# Designing an antibody Fv against a DUF2945 protein

The target is a DUF2945 domain-containing protein from Bdellovibrionota, possibly just one domain of it: MSSNKMYEIGDSIQWNWMGGIIKGEILEIYHQPVTKEIKGKSIKRNGSSEKPAFLVRSEAGNLALKLVTEISRRSNKKSAAT

The starting Fv is: VH: EVQLQESGPSLVKPSQTLSLTCSVTGDSVTTGLSSWIRKFPGNKLEYMGYIRARGKTKYHPSLKSRISITRDTSKNQYYLQLNSVTTEDTATYYCARDIGEYWGQGTSVTVSS VL: DIVLTQSPATLSVTPGDSVSLSCRASQSIVNTLHWYQQKSHESPRLLIKYTSMSVSGIPSRFSGSGSGTDFTLSINSVETEDFGMYFCQQFDFPSQTFGGGTKLEIK

A model of the two together, with the target as the first chain:
């Protein structure tokens, strides 16, 4: 697995929020500090080359800004259909 | 600053293959989403397809049998190949990256005998 | 396939007017709607992303709104440089489609 820990635009991912799991996908990737206006609030994440930041969208369409340390992969498993 | 530049022929004969190059500076073709989009006469835009950072491609269903999007990471370029063109493929072709964040200038291609 | 229908096809206005351009989707979409401007002989320019998110370098007179199937680009006090074509785009990996466009022209 060469750089398979690298995330890309379009990856299915998840993160925790309010004690639950939120499912979504990556829309943008930032290797530097980034600030976005989301629902009228200024949200900042200190992305870096080692710990990138992501603009993500939940299945419900809500946007969030997350560091790599706050997300994990979801596989689109064909095994669920066995 | 990310910059994209299309290059290739402006005239292609019917039944031949259209081959275009997108040269990328200021970013790597291995880290973003690389797309081809065309605009027909009459101002209709068509999303043709993309190649992802890990190299997976996806194509518009109507083009799937004759389109290929590839890249050369050493040259930092990606390519469009469209086989068996007809006059209906006459359009301005754009390379674009990261869901419309960056666009090339566009290159006009005419398919004519 | 998601079809995007833009209306009106042409909108004739005087500079200083405020206008709204419509984009309707054939099925519900969630925050995957971008707006572009394209002037003659230029590449498309991203104006609004994800329905309502501003883009750096775009004048604040451009704003976006909507949800579900109905989306709007608003231009508050149109300026002479705003005349041209406007397109909406949806993307829902792996699908992307464009609307047919609205031409904004001087009255």
């Amino acid at each position: 697995m060469s750089s398979n820990k690298m995330y890309e635009i379009g990856d299915s991912i998840q993160w925790n929020w309010m004690g639950g799991i939120i499912k979504g996908e990556i829309l943008e990737i930032y290797h530097q500090p980034v600030t976005k206006e989301i629902k009228g609030k200024s949200i900042k994440r200190n992305g870096s080359s080692e710990k990138p930041a992501f603009l993500v969208r939940s299945e419900a369409g809500n946007l969030a800004l997350k560091l790599v340390t706050e997300i994990s992969r979801r596989s689109n498993k064909k095994s669920a259909a066995t | 600053e990310v910059q994209l530049q299309e290059s290739g022929p402006s005239l292609v004969k019917p039944s031949q293959t259209l081959s275009l190059t997108c040269s990328v500076t200021g970013d790597s073709v291995t880290t973003g989403l690389s797309s081809w989009i065309r605009k027909f006469p009459g101002n209709k835009l068509e999303y043709m397809g993309y190649i992802r950072a890990r190299g997976k491609t996806k194509y518009h269903p109507s083009l799937k049998s004759r389109i290929s999007i590839t890249r050369d990471t050493s040259k930092n370029q990606y390519y469009l190949q469209l086989n068996s063109v007809t006059t209906e493929d006459t359009a301005t072709y754009y390379c674009a990256r990261d869901i419309g964040e960056y666009w090339g200038q566009g290159t006009s291609v005419t398919v004519s005998s | 396939d998601i079809v995007l229908t833009q209306s009106p096809a042409t909108l004739s206005v005087t500079p200083g007017d405020s206008v709204s351009l419509s984009c309707r989707a054939s099925q519900s979409i969630v925050n995957t709607l971008h707006w572009y401007q394209q002037k003659s002989h230029e590449s498309p320019r991203l104006l609004i992303k994800y329905t309502s998110m501003s883009v750096s370098g775009i004048p604040s007179r451009f704003s976006g709104s909507g949800s579900g199937t109905d989306f709007t680009l608003s231009i508050n006090s149109v300026e002479t440089e705003d005349f041209g074509m406007y397109f909406c785009q949806q993307f829902d990996f792996p699908s992307q489609t464009f609307g047919g466009g609205t031409k904004l022209e001087i009255k």

The site spans a loop from M6 to I9, strand residues including G10, D11, E25, L27, E28, K36, L55, R57, G61 and L63, and a loop containing A60. Binder residues are marked VH or VL, and unmarked residues belong to the target. Numbering runs sequentially along each chain.

All structures here are computer models, and every outcome is predicted from them rather than measured. Each trial makes its swaps in the template, the best design so far.

## The acidic patches and R57

Trial 1 combines VH R54->K and VL Y50->H. The arginine forms salt bridges with E8 and D11, while the tyrosine packs against L27, E28, L55 and L63 and hydrogen-bonds to E28. The variant ranks worse. Lysine loses both salt bridges despite its positive charge, and histidine keeps the hydrogen bond but packs only against L27. Either loss could be responsible.

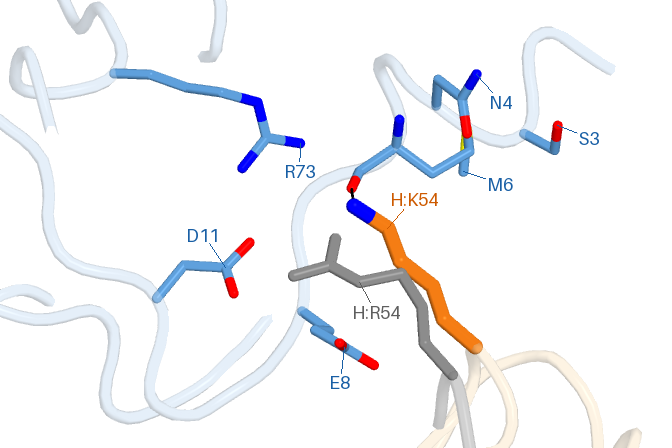
VH R54->K near M6, E8, D11 and R73, with the old side chain gray, the new one orange and target residues blue. Each close-up shows one of several predicted models, with close polar atoms joined by dashes; a bond that most other predictions lack is treated as absent in the text.

Trial 2 makes VL V30->R and VL T32->D. The valine rests on A60 and G61 and bonds to R57 through its backbone, and the threonine lies against R57. This design comes out far behind in the prediction, with no reliable placement on the target. Two new charges may be hard to accommodate here, but there are no contacts to confirm it.

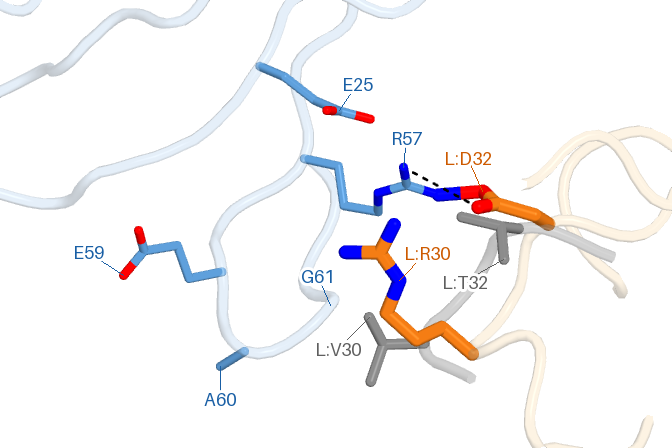
VL V30->R and VL T32->D near E25, R57, A60 and G61.

Trial 3 pairs VH D98->N, at a residue touching I9, with VL T32->S, beside R57. It ranks better, and both swaps enter the template. Asparagine still touches I9, serine hydrogen-bonds to R57, and VH E101 no longer sits close to the like-charged E28. The new bond may help, as may removing a negative charge beside a nonpolar side chain.

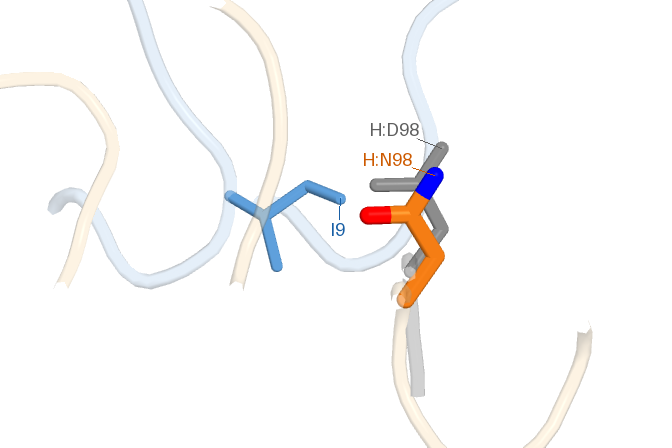
VH D98->N beside I9.

## CDR-H2 and the light-chain face

Trial 4 tries VH R52->M and VL Y50->Q. This arginine lies against E8 and G10 and forms salt bridges with E8 and D11, while the tyrosine covers the three leucines L27, L55 and L63. The result is expected to be a much weaker binder, and no dependable complex emerges. Methionine cannot form salt bridges, and glutamine probably offers the leucines too little nonpolar surface.

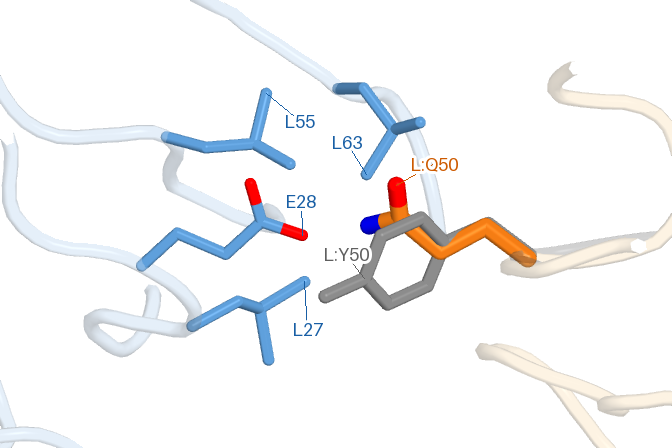
VL Y50->Q overlaid on the template's pose, with L27, E28, L55 and L63.

Trial 5 makes VL K49->F and VL D92->T. The framework lysine pairs with E28, though it also sits near the positive K36, and the aspartate pairs with R57. The variant ranks far worse. Phenylalanine packs against K36, threonine makes no lasting contact, and the Fv shifts, losing packing at I9 and G61. The two lost salt bridges probably outweigh any relief from repulsion.

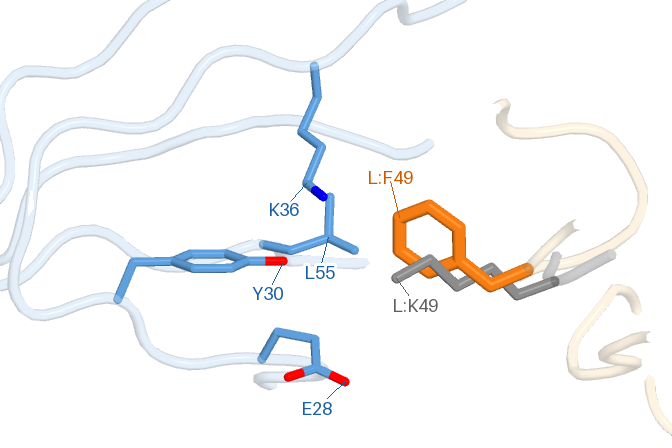
VL K49->F among target residues E28, Y30, K36 and L55.

In trial 6, VH R52->F replaces a partner of E8 and D11, and VL S32->Q replaces the serine bonded to R57. The prediction puts this pair far behind and leaves the binding geometry uncertain. An aromatic ring cannot balance the acidic patch, and glutamine may be too long for the serine's place.

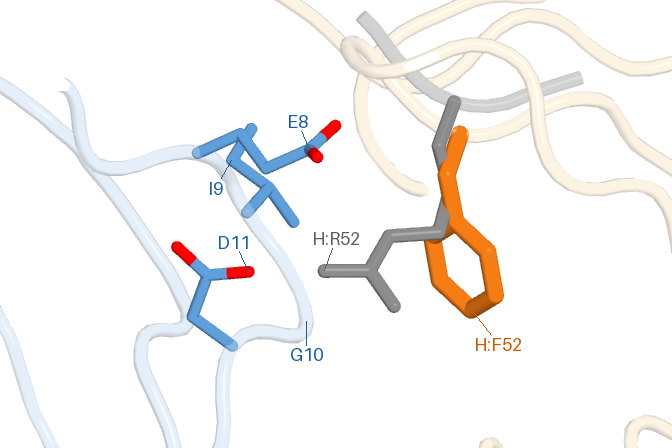
VH R52->F overlaid on the template's pose, with E8, I9, G10 and D11.

Trial 7 combines VL N31->Q and VL Y50->K. The asparagine touches G61 and bonds to its backbone, and the tyrosine spans the leucines and E28. The design ranks far worse and finds no convincing position. Lysine could in principle pair with E28, but it likely covers the leucines poorly, and the longer amide may overshoot G61.

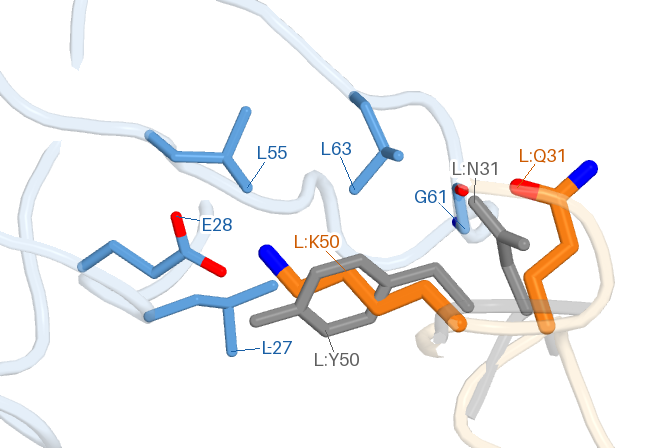
VL N31->Q and VL Y50->K overlaid on the template's pose, with L27, E28, L55, G61 and L63.

## The CDR3 loops and their neighbors

Trial 8 makes VH L33->F, VH R52->W and VL F93->L. The old residues touch I9, the E8 and D11 pair, and E25, respectively. Much weaker binding is predicted, without a trustworthy model of the complex. Losing the arginine's charge is a plausible cause, as is crowding from two new rings near I9.

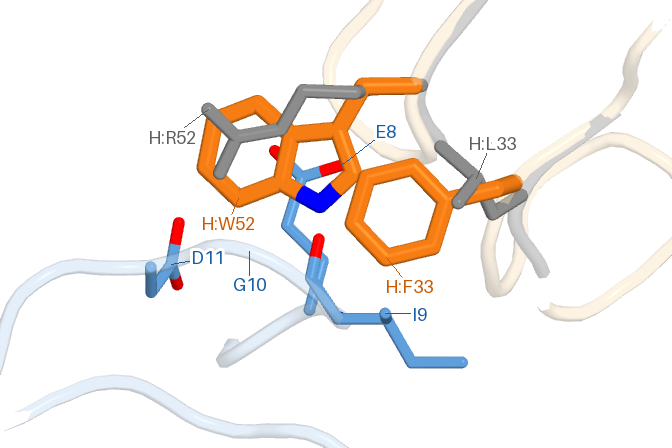
VH L33->F and VH R52->W overlaid on the template's pose, with E8, I9, G10 and D11.

Trial 9 makes VH I99->L and VL I29->L. The first isoleucine only grazes I9 and L27, and the second has no stable target contact. The variant comes out ahead in the prediction, so both leucines join the template. VH L99 now packs against I9 and L27, suggesting that moving the branch one carbon outward improves the nonpolar fit. VL L29 still makes no stable contact, although it could help indirectly.

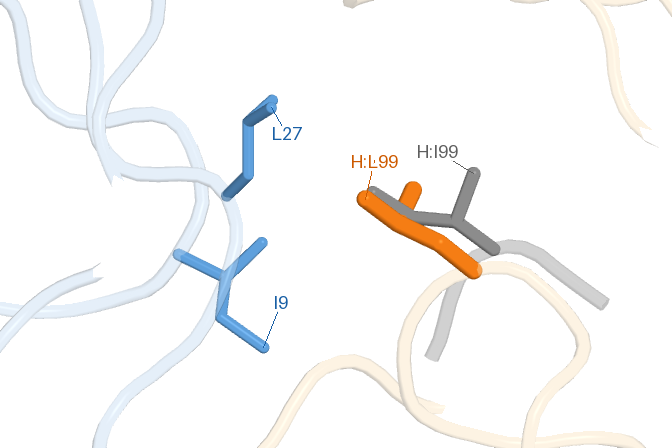
VH I99->L with I9 and L27.

Trial 10 pairs VH K56->F, at a position without regular target contact, with VL F91->Y, whose ring now lies against L27 and R57. It ranks worse. VH F56 gains no contact, while the tyrosine loses L27 and only brushes R57, and VL F93 loses I9. The added hydroxyl may disturb the packing of this loop.

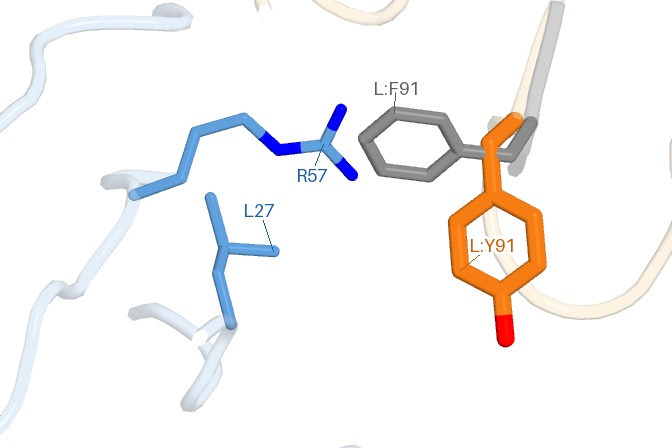
VL F91->Y with L27 and R57.

Trial 11 tries VH N98->M and VL F93->L. The asparagine touches I9, and the phenylalanine covers I9, G10 and E25. A weaker binder is expected. Methionine hardly reaches I9, leucine merely skims G10 and E25, and VL F91 loses L27. Greasy side chains apparently need the right shape too.

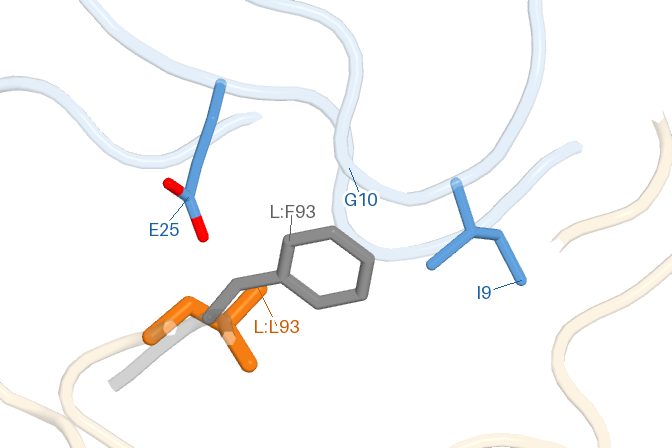
VL F93->L with I9, G10 and E25.

## The leucine patch and the A60 loop

Trial 12 makes VL Y50->D and VL F91->W. Both old rings touch L27, with the tyrosine also reaching E28, L55 and L63 and the phenylalanine reaching R57. The design falls far behind in the prediction, and its docking is unresolved. Aspartate would likely repel E28 and leave the leucines uncovered, while tryptophan may be too bulky.

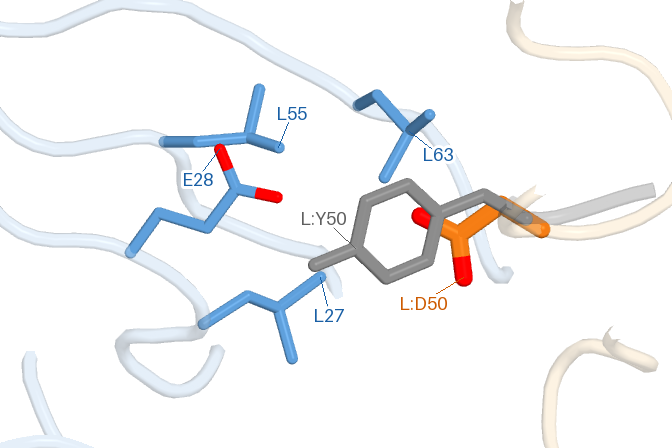
VL Y50->D overlaid on the template's pose, with L27, E28, L55 and L63.

Trial 13 combines VH T30->N, VL Y50->L and VL F93->L. The threonine has no consistent target contact, the tyrosine covers the leucines and E28, and the phenylalanine covers I9, G10 and E25. This ranks worse. VH N30 adds no contact, VL L50 retains L27 and L63 but loses L55 and E28, and VL L93 only grazes E25. Leucine seems too small to replace these rings.

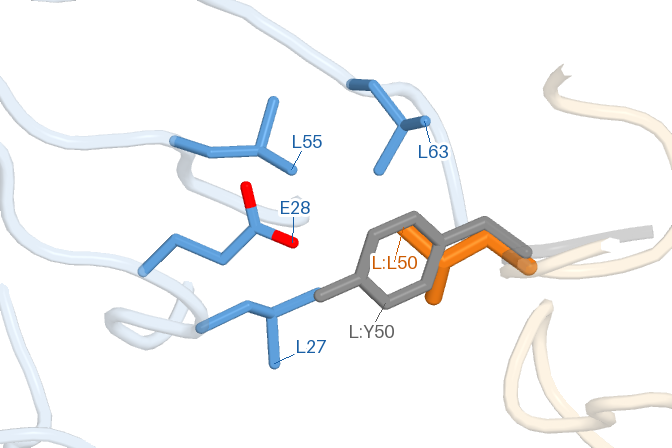
VL Y50->L with L27, E28, L55 and L63.

Trial 14 makes VH R52->E, where arginine pairs with E8 and D11, and VL V30->F, where valine rests on A60 and G61. The variant is expected to bind much more weakly, and it has no reliable pose. Charge reversal probably turns attraction into repulsion, though the new ring may contribute.

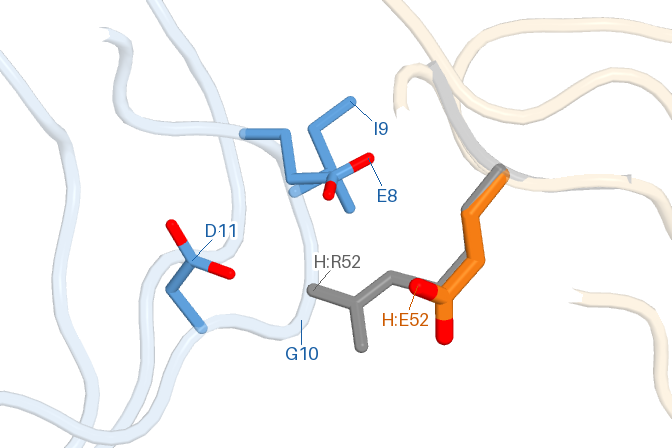
VH R52->E overlaid on the template's pose, with E8, I9, G10 and D11.

Trial 15 pairs VL V30->F, beside A60 and G61, with VL Y50->I, over the leucines and E28. It ranks far worse, again without a credible complex. Isoleucine cannot hydrogen-bond to E28, and a rigid ring may crowd the A60 loop.

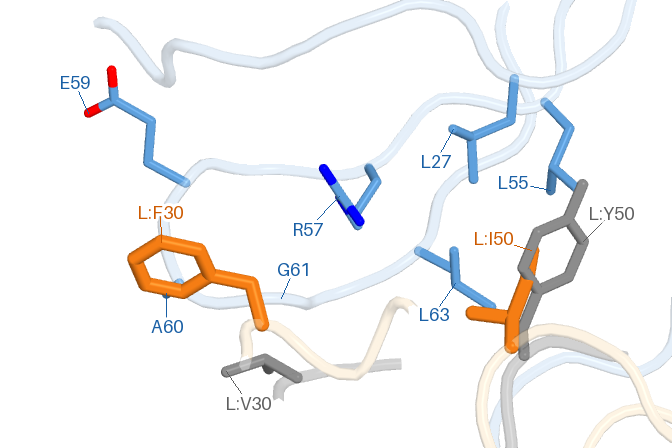
VL V30->F and VL Y50->I overlaid on the template's pose, with L27, L55, A60, G61 and L63.

Trial 16 makes VH E101->D and VL V30->I. The glutamate currently has no lasting target contact, and the valine touches A60 and G61. The prediction is about level, so the template stays. Isoleucine lightly brushes R57, S58, E59 and G61, aspartate sits near the like-charged E28, and VH R54 gains packing on M6. Small gains and losses may cancel.

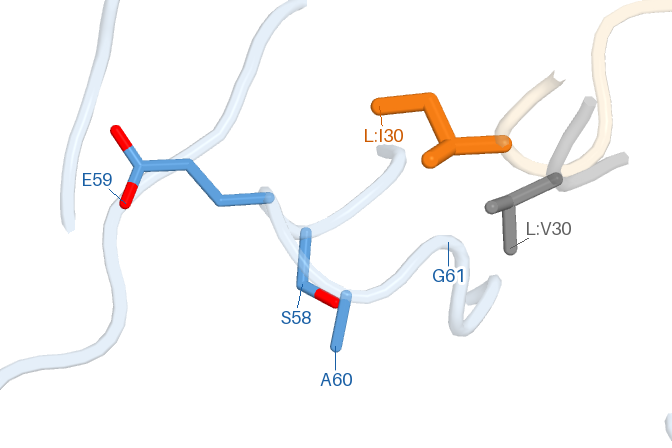
VL V30->I with S58, E59, A60 and G61.

Trial 17 combines VH T30->S, VL V30->Q and VL P94->A. Only the valine has stable target contacts, with A60 and G61. The design ranks better, and all three swaps are kept. Glutamine packs against A60 alone, serine and alanine gain no contacts, and VH L33 and VL F91 lose I9 and L27, respectively. The contacts do not explain the improvement.

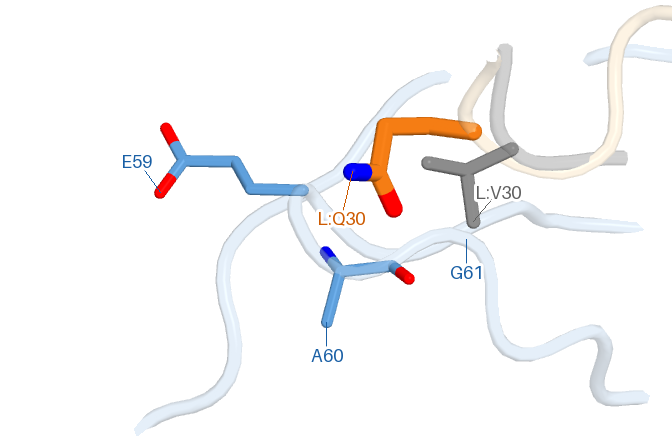
VL V30->Q with E59, A60 and G61.

## The assembled interface

Trial 17 gives the best design overall, which ranks far better than the start and has a confidently predicted interface. It carries VH T30->S, D98->N and I99->L, together with VL I29->L, V30->Q, T32->S and P94->A.

Its sequence is: VH: EVQLQESGPSLVKPSQTLSLTCSVTGDSVSTGLSSWIRKFPGNKLEYMGYIRARGKTKYHPSLKSRISITRDTSKNQYYLQLNSVTTEDTATYYCARNLGEYWGQGTSVTVSS VL: DIVLTQSPATLSVTPGDSVSLSCRASQSLQNSLHWYQQKSHESPRLLIKYTSMSVSGIPSRFSGSGSGTDFTLSINSVETEDFGMYFCQQFDFASQTFGGGTKLEIK

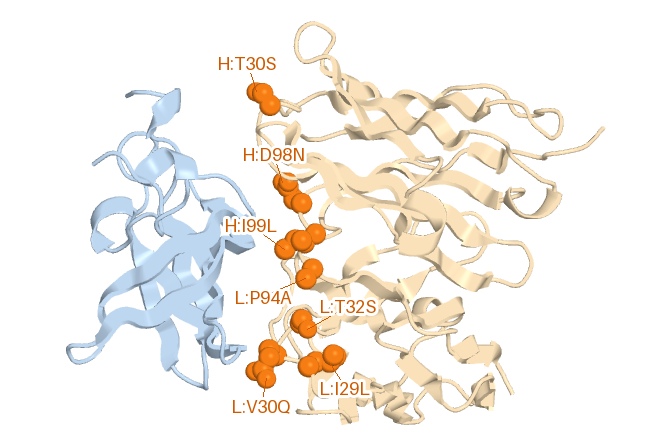
The final complex, with the target pale blue, the Fv pale orange and side chains changed from the start as orange spheres.

## What the target wants

Every trial changes several residues, so these preferences are inferences. The predictions favor arginines at VH 52 and VH 54 facing E8 and D11, and lysine at VL 49 facing E28. They favor tyrosine at VL 50, which both covers the three leucines and hydrogen-bonds to E28. Every design replacing VH R52 or VL Y50 comes out behind.

Around I9 and L27, the models prefer neutral asparagine at VH 98, leucine at VH 99 and phenylalanine at VL 91 and VL 93. Near R57 and the A60 loop, they favor glutamine at VL 30, asparagine at VL 31, serine at VL 32 and aspartate at VL 92, although the last two show no stable contact in the final model.

The predictions argue against removing the salt bridges, placing acids opposite E8, D11 or E28, shrinking the aromatic contacts, or putting arginine or phenylalanine at VL 30.